Biochemist: The target is a putative quinol monooxygenase from Pontibacter, or possibly one domain of it: MLYIIGIIKIQSEAIETLLALFEPLVSATRLEPGCHRYEVHRTTSDPAVFIMMEEFQSEEDFQAHSQSEHFQKFASSIQPLLAEPLQIYITQQIF

The starting binder is a 125-residue nanobody: QVQLVESGGGSVQAGGSLRLSCAASGYTSSIGTIGWFRQAPGKEREGVAALTSIIGIPYYADSVKGRFTVSLDNAKNTVYLQMNSLKPEDTALYYCAALRSFNLLEFMRGEVDYWGQGTQVTVSA

Co-folded model of the target and the binder:
Amino acid sequence: MLYIIGIIKIQSEAIETLLALFEPLVSATRLEPGCHRYEVHRTTSDPAVFIMMEEFQSEEDFQAHSQSEHFQKFASSIQPLLAEPLQIYITQQIF
Amino acid sequence: QVQLVESGGGSVQAGGSLRLSCAASGYTSSIGTIGWFRQAPGKEREGVAALTSIIGIPYYADSVKGRFTVSLDNAKNTVYLQMNSLKPEDTALYYCAALRSFNLLEFMRGEVDYWGQGTQVTVSA
């Protein structure tokens, strides 16, 4: 099981655009056979900061996700809207 | 260990283009983030462009957005920087760099594990 935390800080004027982009991304990703968890959380302290909480069966399943049409469409759309570089953590459960 | 070897630097007139290459060798499976820095004379080294090897979302410094494109060929372990519409302000020593994590924010701050030797880019007015 591959556990992923992603942190997205978006330009404040692009928040509504990002919210609209999340909907088809999440819907399609949850249909992927290797996807066990795919959630978008917004921080309570900064409305422009979003945290992705993801679980994939394997690295191969995450690779397939990253190359999917729905992910590539999302990625190309948000790239110019980022307020800062992405932070991505690949983790394993220890407790 | 990872070794990074840059090539493609040179001199060009303003408005011209150059393509930099960085070949990675050694324990390249450990590279999570790879990209480019530059240092102009008398200035601090600054992050230019980077991407992660696992997700294809690049990040660019504001000064190069729309003019520079970073890309990665995983099969060749080679990262490229396509530099278009070059300006004299782009004159700098350009470094390839790599970070074992997938954290573009850490990378752009200069918190990297491996540096190349650098390749000079000179843009004439």
């Amino acid at each position: 099981m591959l556990y992923i935390i992603g942190i997205i800080k978006i330009q404040s004027e692009a928040i509504e655009t990002l919210l609209a982009l999340f909907e088809p991304l999440v819907s399609a990703t949850r249909l992927e056979p290797g996807c066990h968890r795919y959630e978008v959380h917004r921080t309570t302290s900064d409305p422009a900061v979003f945290i992705m909480m993801e679980e994939f069966q394997s690295e191969e399943d995450f690779q397939a996700h990253s190359q999917s049409e729905h992910f590539q469409k999302f990625a190309s759309s948000i790239q110019p809207l980022l307020a800062e570089p992405l932070q991505i953590y690949i983790t394993q459960q220890i407790f | 260990q990872v070794q990074l070897v840059e090539s493609g630097g040179g001199s060009v007139q303003a408005g011209g283009s150059l393509r930099l290459s960085c070949a990675a060798s050694g324990y390249t499976s450990s590279i999570g983030t790879i990209g480019w820095f530059r240092q102009a004379p008398g200035k601090e080294r600054e992050g230019v462009a980077a991407l992660t090897s696992i997700i294809g979302i690049p990040y660019y410094a504001d000064s190069v957005k729309g003019r520079f494109t970073v890309s990665l060929d995983n099969a060749k372990n080679t990262v490229y920087l396509q530099m278009n519409s070059l300006k004299p302000e782009d004159t700098a020593l350009y470094y390839c760099a790599a970070l074992r994590s997938f954290n573009l924010l850490e990378f752009m701050r200069g918190e990297v594990d491996y540096w190349g030797q650098g390749t000079q880019v000179t843009v004439s007015a």

Where does it sit?

Structural biologist: Its CDR2 and CDR3 cover a site made of the target's helical F62, S66, F71, A75, I78 and Q79, the loop from L82 to L86, and the strand from Q87 to I90. Numbering is sequential along each chain, not by an antibody scheme. Every structure and binding effect here comes from computer prediction, not measurement. Each round is compared with the reference, the best design so far.

Biochemist: Round one is Y59I. The binder's Y59, in CDR2, lies against the target's L82, E84 and P85. What happens?

Structural biologist: It scores far below the reference, with no reliable placement on the target. Isoleucine is hydrophobic, but probably cannot cover this loop as a long, flat ring does.

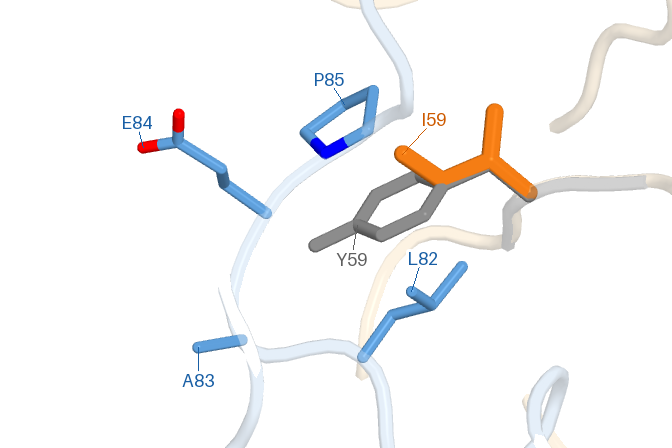
Y59I is laid onto the earlier pose near target L82, A83, E84 and P85, with the old side chain gray, the new one orange and the target's residues blue. Throughout, dashed lines are the polar contacts of just the one model drawn; some don't hold up in repeat predictions, and the text doesn't count them.

Biochemist: Next is F102I/M108I in CDR3. F102 touches the target's I88 and I90, and M108 its P85.

Structural biologist: The pair falls far below the reference and leaves the pose uncertain. Losing the ring at 102 or the reach at 108 could be responsible; this round cannot separate them.

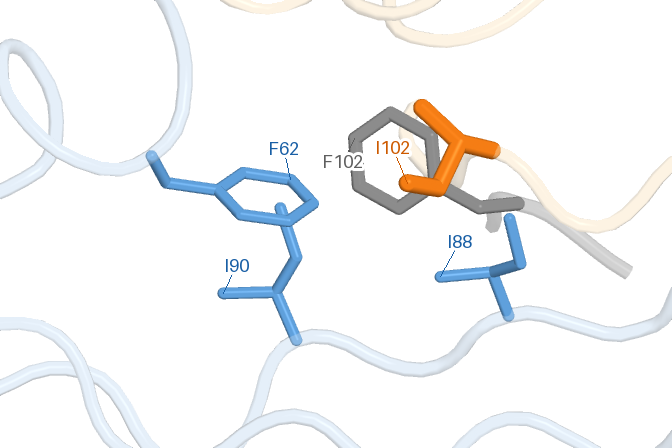
F102I is shown with target F62, I88 and I90.

Biochemist: What about Y59D, again replacing the ring on the target's L82, E84 and P85?

Structural biologist: That also scores far below, without a dependable pose. Aspartate might be repelled by E84, but since isoleucine fares badly too, the missing ring is the simpler explanation.

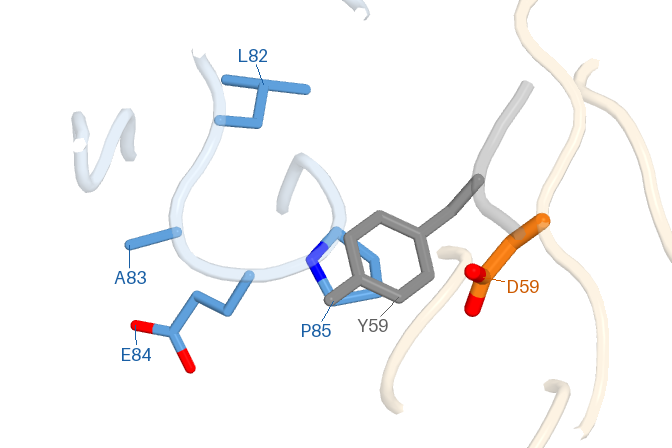
Y59D is shown beside target L82, A83, E84 and P85.

Biochemist: Then P58H/L104A. The binder's P58, in CDR2, rests on the target's Q79. L104, in CDR3, touches the target's L86 and shares a backbone hydrogen bond with it.

Structural biologist: The score drops far below the reference, and the model cannot settle the complex. Histidine may loosen a loop that proline restrains, while alanine gives up hydrophobic surface. Either could matter.

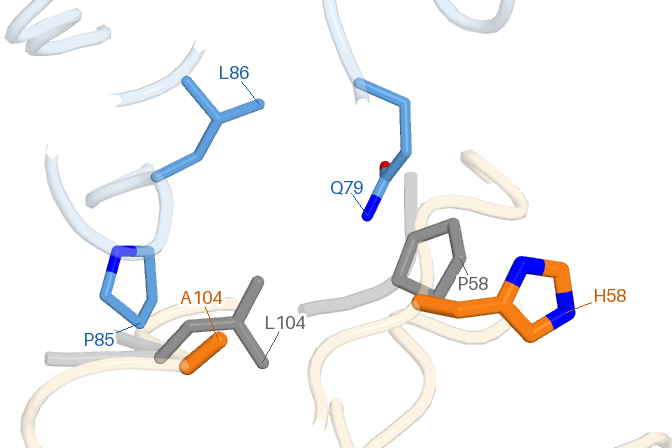
P58H/L104A is shown with target Q79, P85 and L86.

Biochemist: And P58N/N103I? Besides that proline on Q79, it replaces CDR3's N103, which touches the target's Q87 and hydrogen-bonds to its Y89.

Structural biologist: Far below the reference, with no trustworthy pose. Isoleucine's side chain cannot hydrogen-bond, though the lost proline may contribute as well.

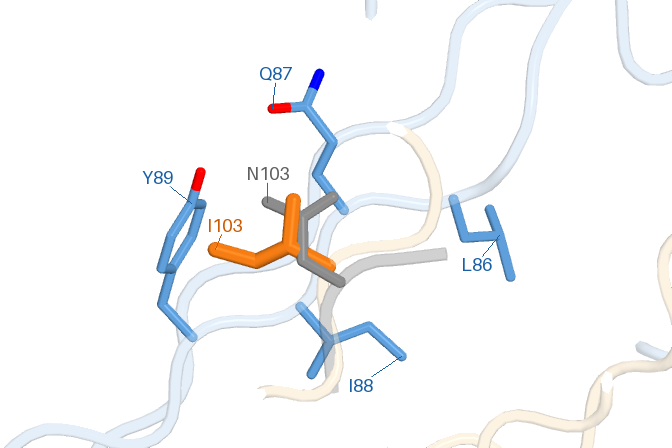
N103I is laid onto the earlier pose beside target L86, Q87, I88 and Y89.

Biochemist: N103L changes only the asparagine facing the target's Q87 and Y89. How does it do?

Structural biologist: It lands far below the reference, and its position is unresolved. Leucine is roughly asparagine's size and shape, which suggests that the polar amide is what counts.

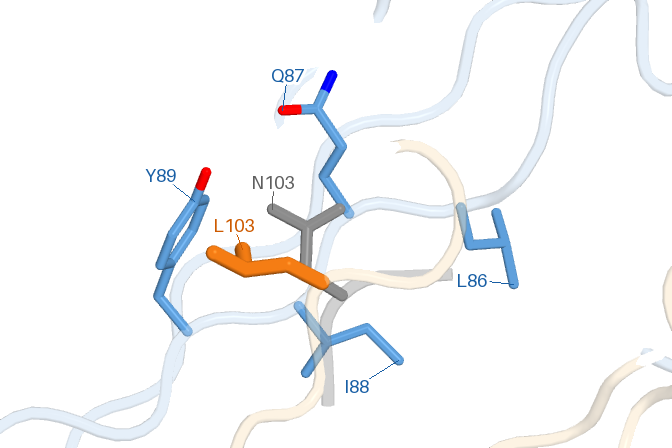
N103L is overlaid on the earlier pose near target L86, Q87, I88 and Y89.

Biochemist: Now I55L/L104A. CDR2's I55 nestles among the target's F62, F71 and I88, and L104 lies on its L86.

Structural biologist: This combination scores far below, again without a convincing pose. Leucine branches farther from the backbone and may fit that hydrophobic patch poorly. But L104A appears in an earlier losing pair, so I cannot blame I55L.

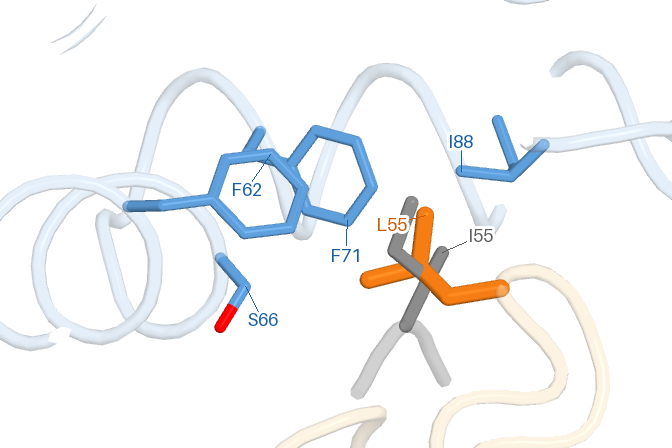
I55L is shown among target F62, S66, F71 and I88.

Biochemist: What does F102R do, where the ring meets the target's I88 and I90?

Structural biologist: It sends the score far below the reference, and no firm pose emerges. A flexible, charged side chain is probably a poor partner for isoleucines.

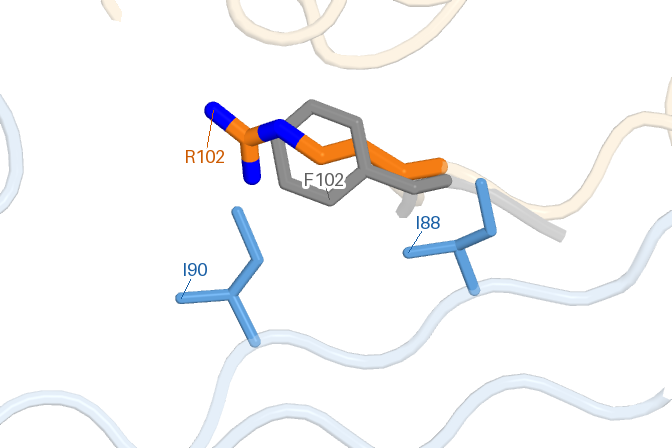
F102R is shown beside target I88 and I90.

Biochemist: And F102Y, at the same contact with I88 and I90?

Structural biologist: It scores above the reference and takes its place. Y102 keeps those contacts and gains a backbone-to-backbone hydrogen bond with I88. That bond does not involve the new hydroxyl, so I infer that tyrosine preserves the aromatic packing while seating the loop better against the strand.

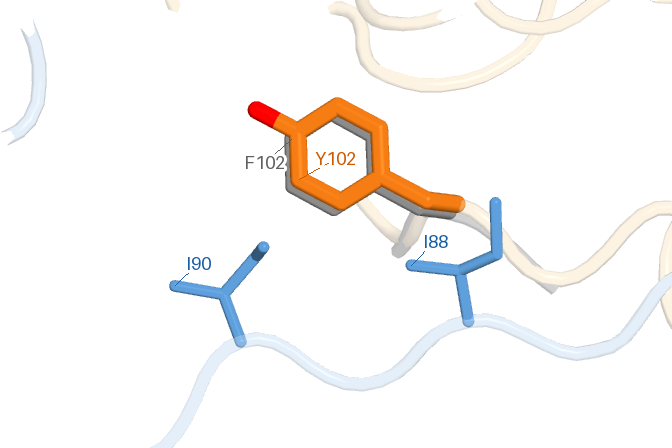
F102Y is shown beside target I88 and I90.

Biochemist: On that background comes P58Y/L105I. P58 touches the target's Q79. CDR3's L105 lies along its E84, P85 and Q87, with a backbone hydrogen bond to L86.

Structural biologist: The result is far below the reference, with the placement in doubt. Isoleucine's branch near the backbone could disturb the pairing, or tyrosine could distort CDR2. Their effects remain entangled.

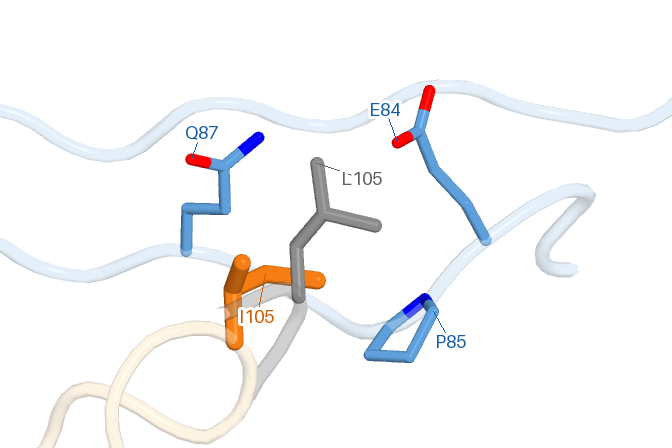
L105I is shown with target E84, P85 and Q87.

Biochemist: How about L104F? In the reference, this leucine contacts the target's P85 and L86, and bonds to the L86 backbone.

Structural biologist: Phenylalanine scores far below leucine and yields no credible pose. The space probably calls for a particular shape, and a rigid ring may push the backbones apart.

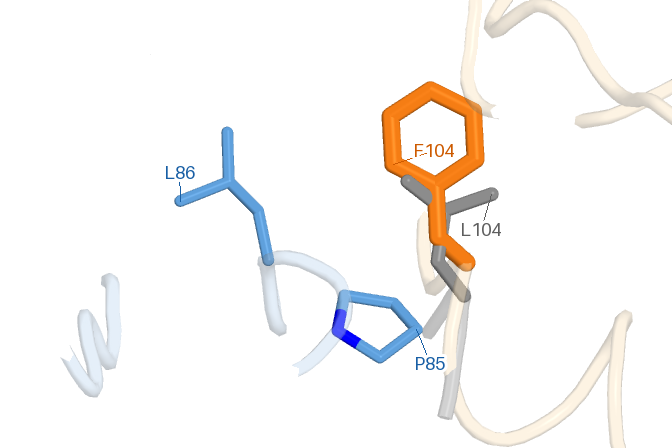
L104F is shown next to target P85 and L86.

Biochemist: N103Y returns to the asparagine that touches the target's Q87 and bonds to Y89.

Structural biologist: It comes out far below the reference, with no dependable arrangement. Tyrosine can hydrogen-bond, but its hydroxyl sits much farther out. Taken with leucine, this suggests a need for a short polar side chain.

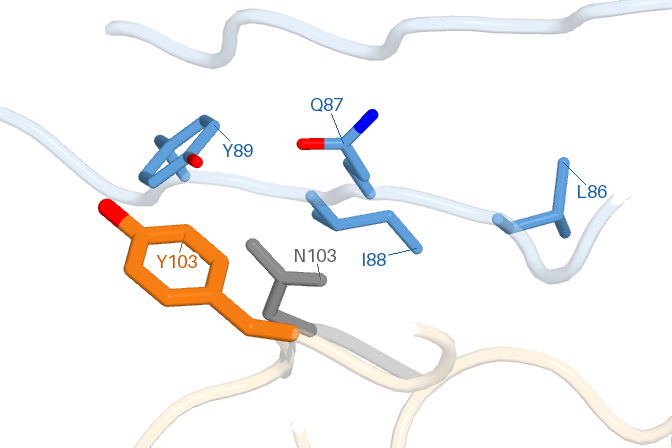
N103Y is laid onto the earlier pose by target L86, Q87, I88 and Y89.

Biochemist: Next, L99K. The binder's L99 is in CDR3 and has no consistent contact with the target.

Structural biologist: This one scores above the reference and is carried forward. K99 has no consistent contact either, so the interface does not explain the gain. An effect on the loop's shape is only a guess.

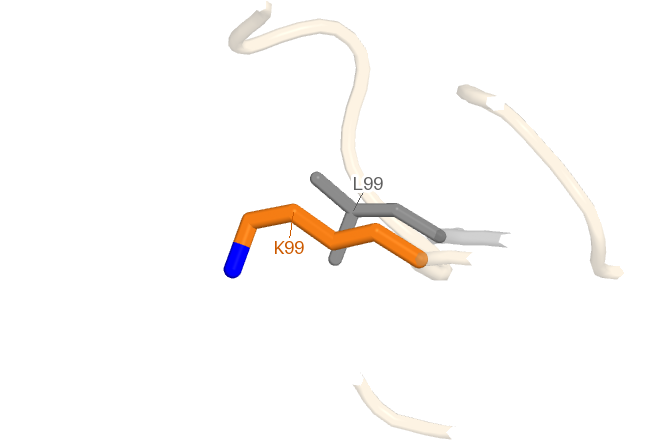
L99K is shown with no target residue close enough to draw.

Biochemist: Then T52D/I55V in CDR2. T52 makes no lasting target contact, while I55 sits against the target's F62, F71 and I88.

Structural biologist: Together they score above the reference, and both stay. D52 just grazes I88, and V55 keeps isoleucine's partners. Elsewhere, the binder's I57 gains contact with the target's I78, and Y59 hydrogen-bonds to the target's A83 backbone, although L105 loses its backbone bond to L86. CDR2 may be settling differently, but neither replacement can take the credit alone.

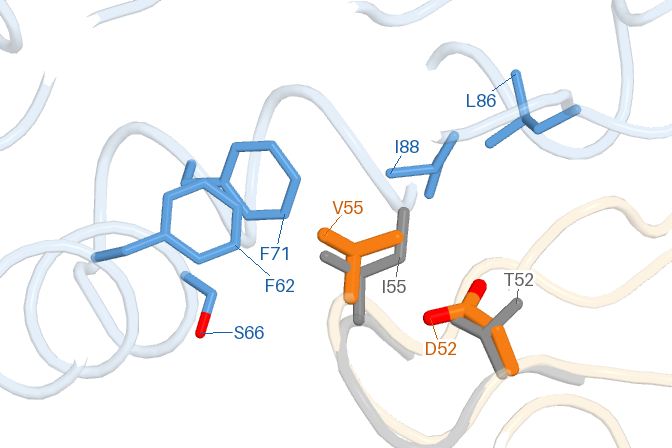
T52D/I55V is shown with target F62, S66, F71, L86 and I88.

Biochemist: What follows from D52R, replacing the aspartate that brushes the target's I88?

Structural biologist: A score far below the reference, and an uncertain pose. Threonine and aspartate are both small, so arginine may crowd the interface, though its positive charge could also matter.

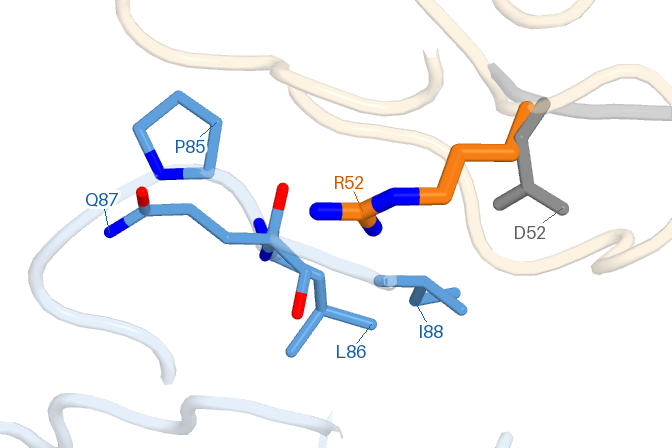
D52R is overlaid on the earlier pose near target P85, L86, Q87 and I88.

Biochemist: And I54L/M108Y? CDR2's I54 now touches the target's F62 and I90, and CDR3's M108 its P85.

Structural biologist: The pair scores above the reference and replaces it. L54 and Y108 keep the same partners, and L105 regains its backbone bond to L86. Aromatic rings often pack well on proline, and leucine may fit its patch better, but their contributions are not separated.

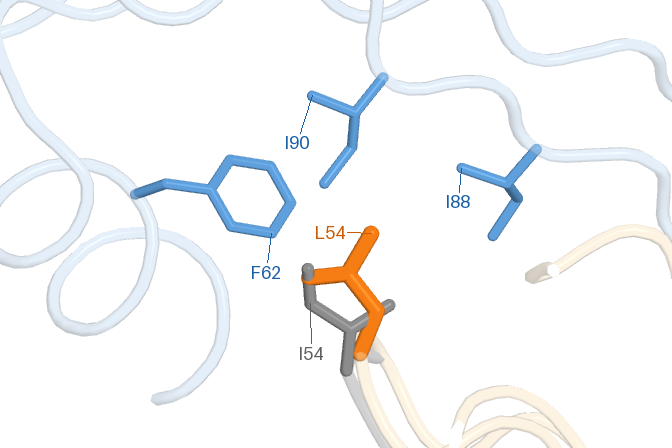
I54L is shown with target F62, I88 and I90.

Biochemist: Which design is best overall?

Structural biologist: That one, carrying T52D/I54L/I55V/L99K/F102Y/M108Y. It scores far above the start and has a confidently predicted interface. Its sequence is: QVQLVESGGGSVQAGGSLRLSCAASGYTSSIGTIGWFRQAPGKEREGVAALDSLVGIPYYADSVKGRFTVSLDNAKNTVYLQMNSLKPEDTALYYCAAKRSYNLLEFYRGEVDYWGQGTQVTVSA

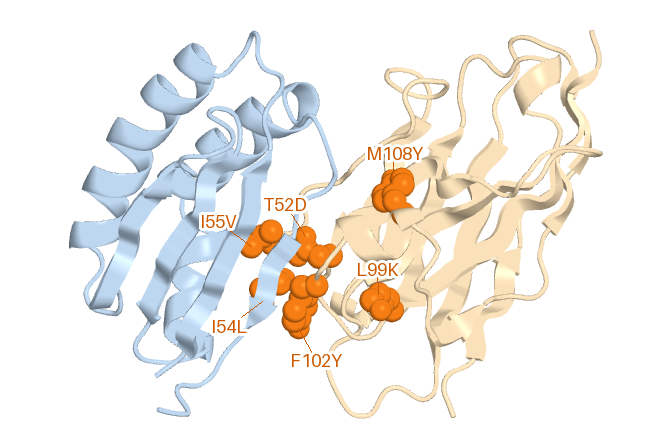
The whole final complex shows the target in pale blue and the binder in pale orange, with side chains that differ from the start as orange spheres.

Biochemist: So what does this target want from a binder?

Structural biologist: The predictions favor aliphatic side chains at binder positions 54, 55 and 57, which between them cover the target's F62, F71, A75, L86, I88 and I90. They favor tyrosine at 59, spanning the target's L82 to P85 and bonding to the A83 backbone.

In CDR3, the favored arrangement pairs backbones: Y102 with the target's I88, and L104 and L105 with its L86. Side chains add an aromatic ring at 102 against the isoleucines, a short amide at 103 bonding to Q87 and Y89, and leucines at 104 and 105 against P85. Y108 also covers that proline, though it arrives with another replacement. Lysine at 99 is favored without a clear structural reason.

The predictions argue against isoleucine or aspartate at 59, arginine at 52 or 102, leucine or tyrosine at 103, and phenylalanine at 104. Keeping P58 and L105 and avoiding alanine at 104 looks prudent, but that evidence comes only from paired replacements.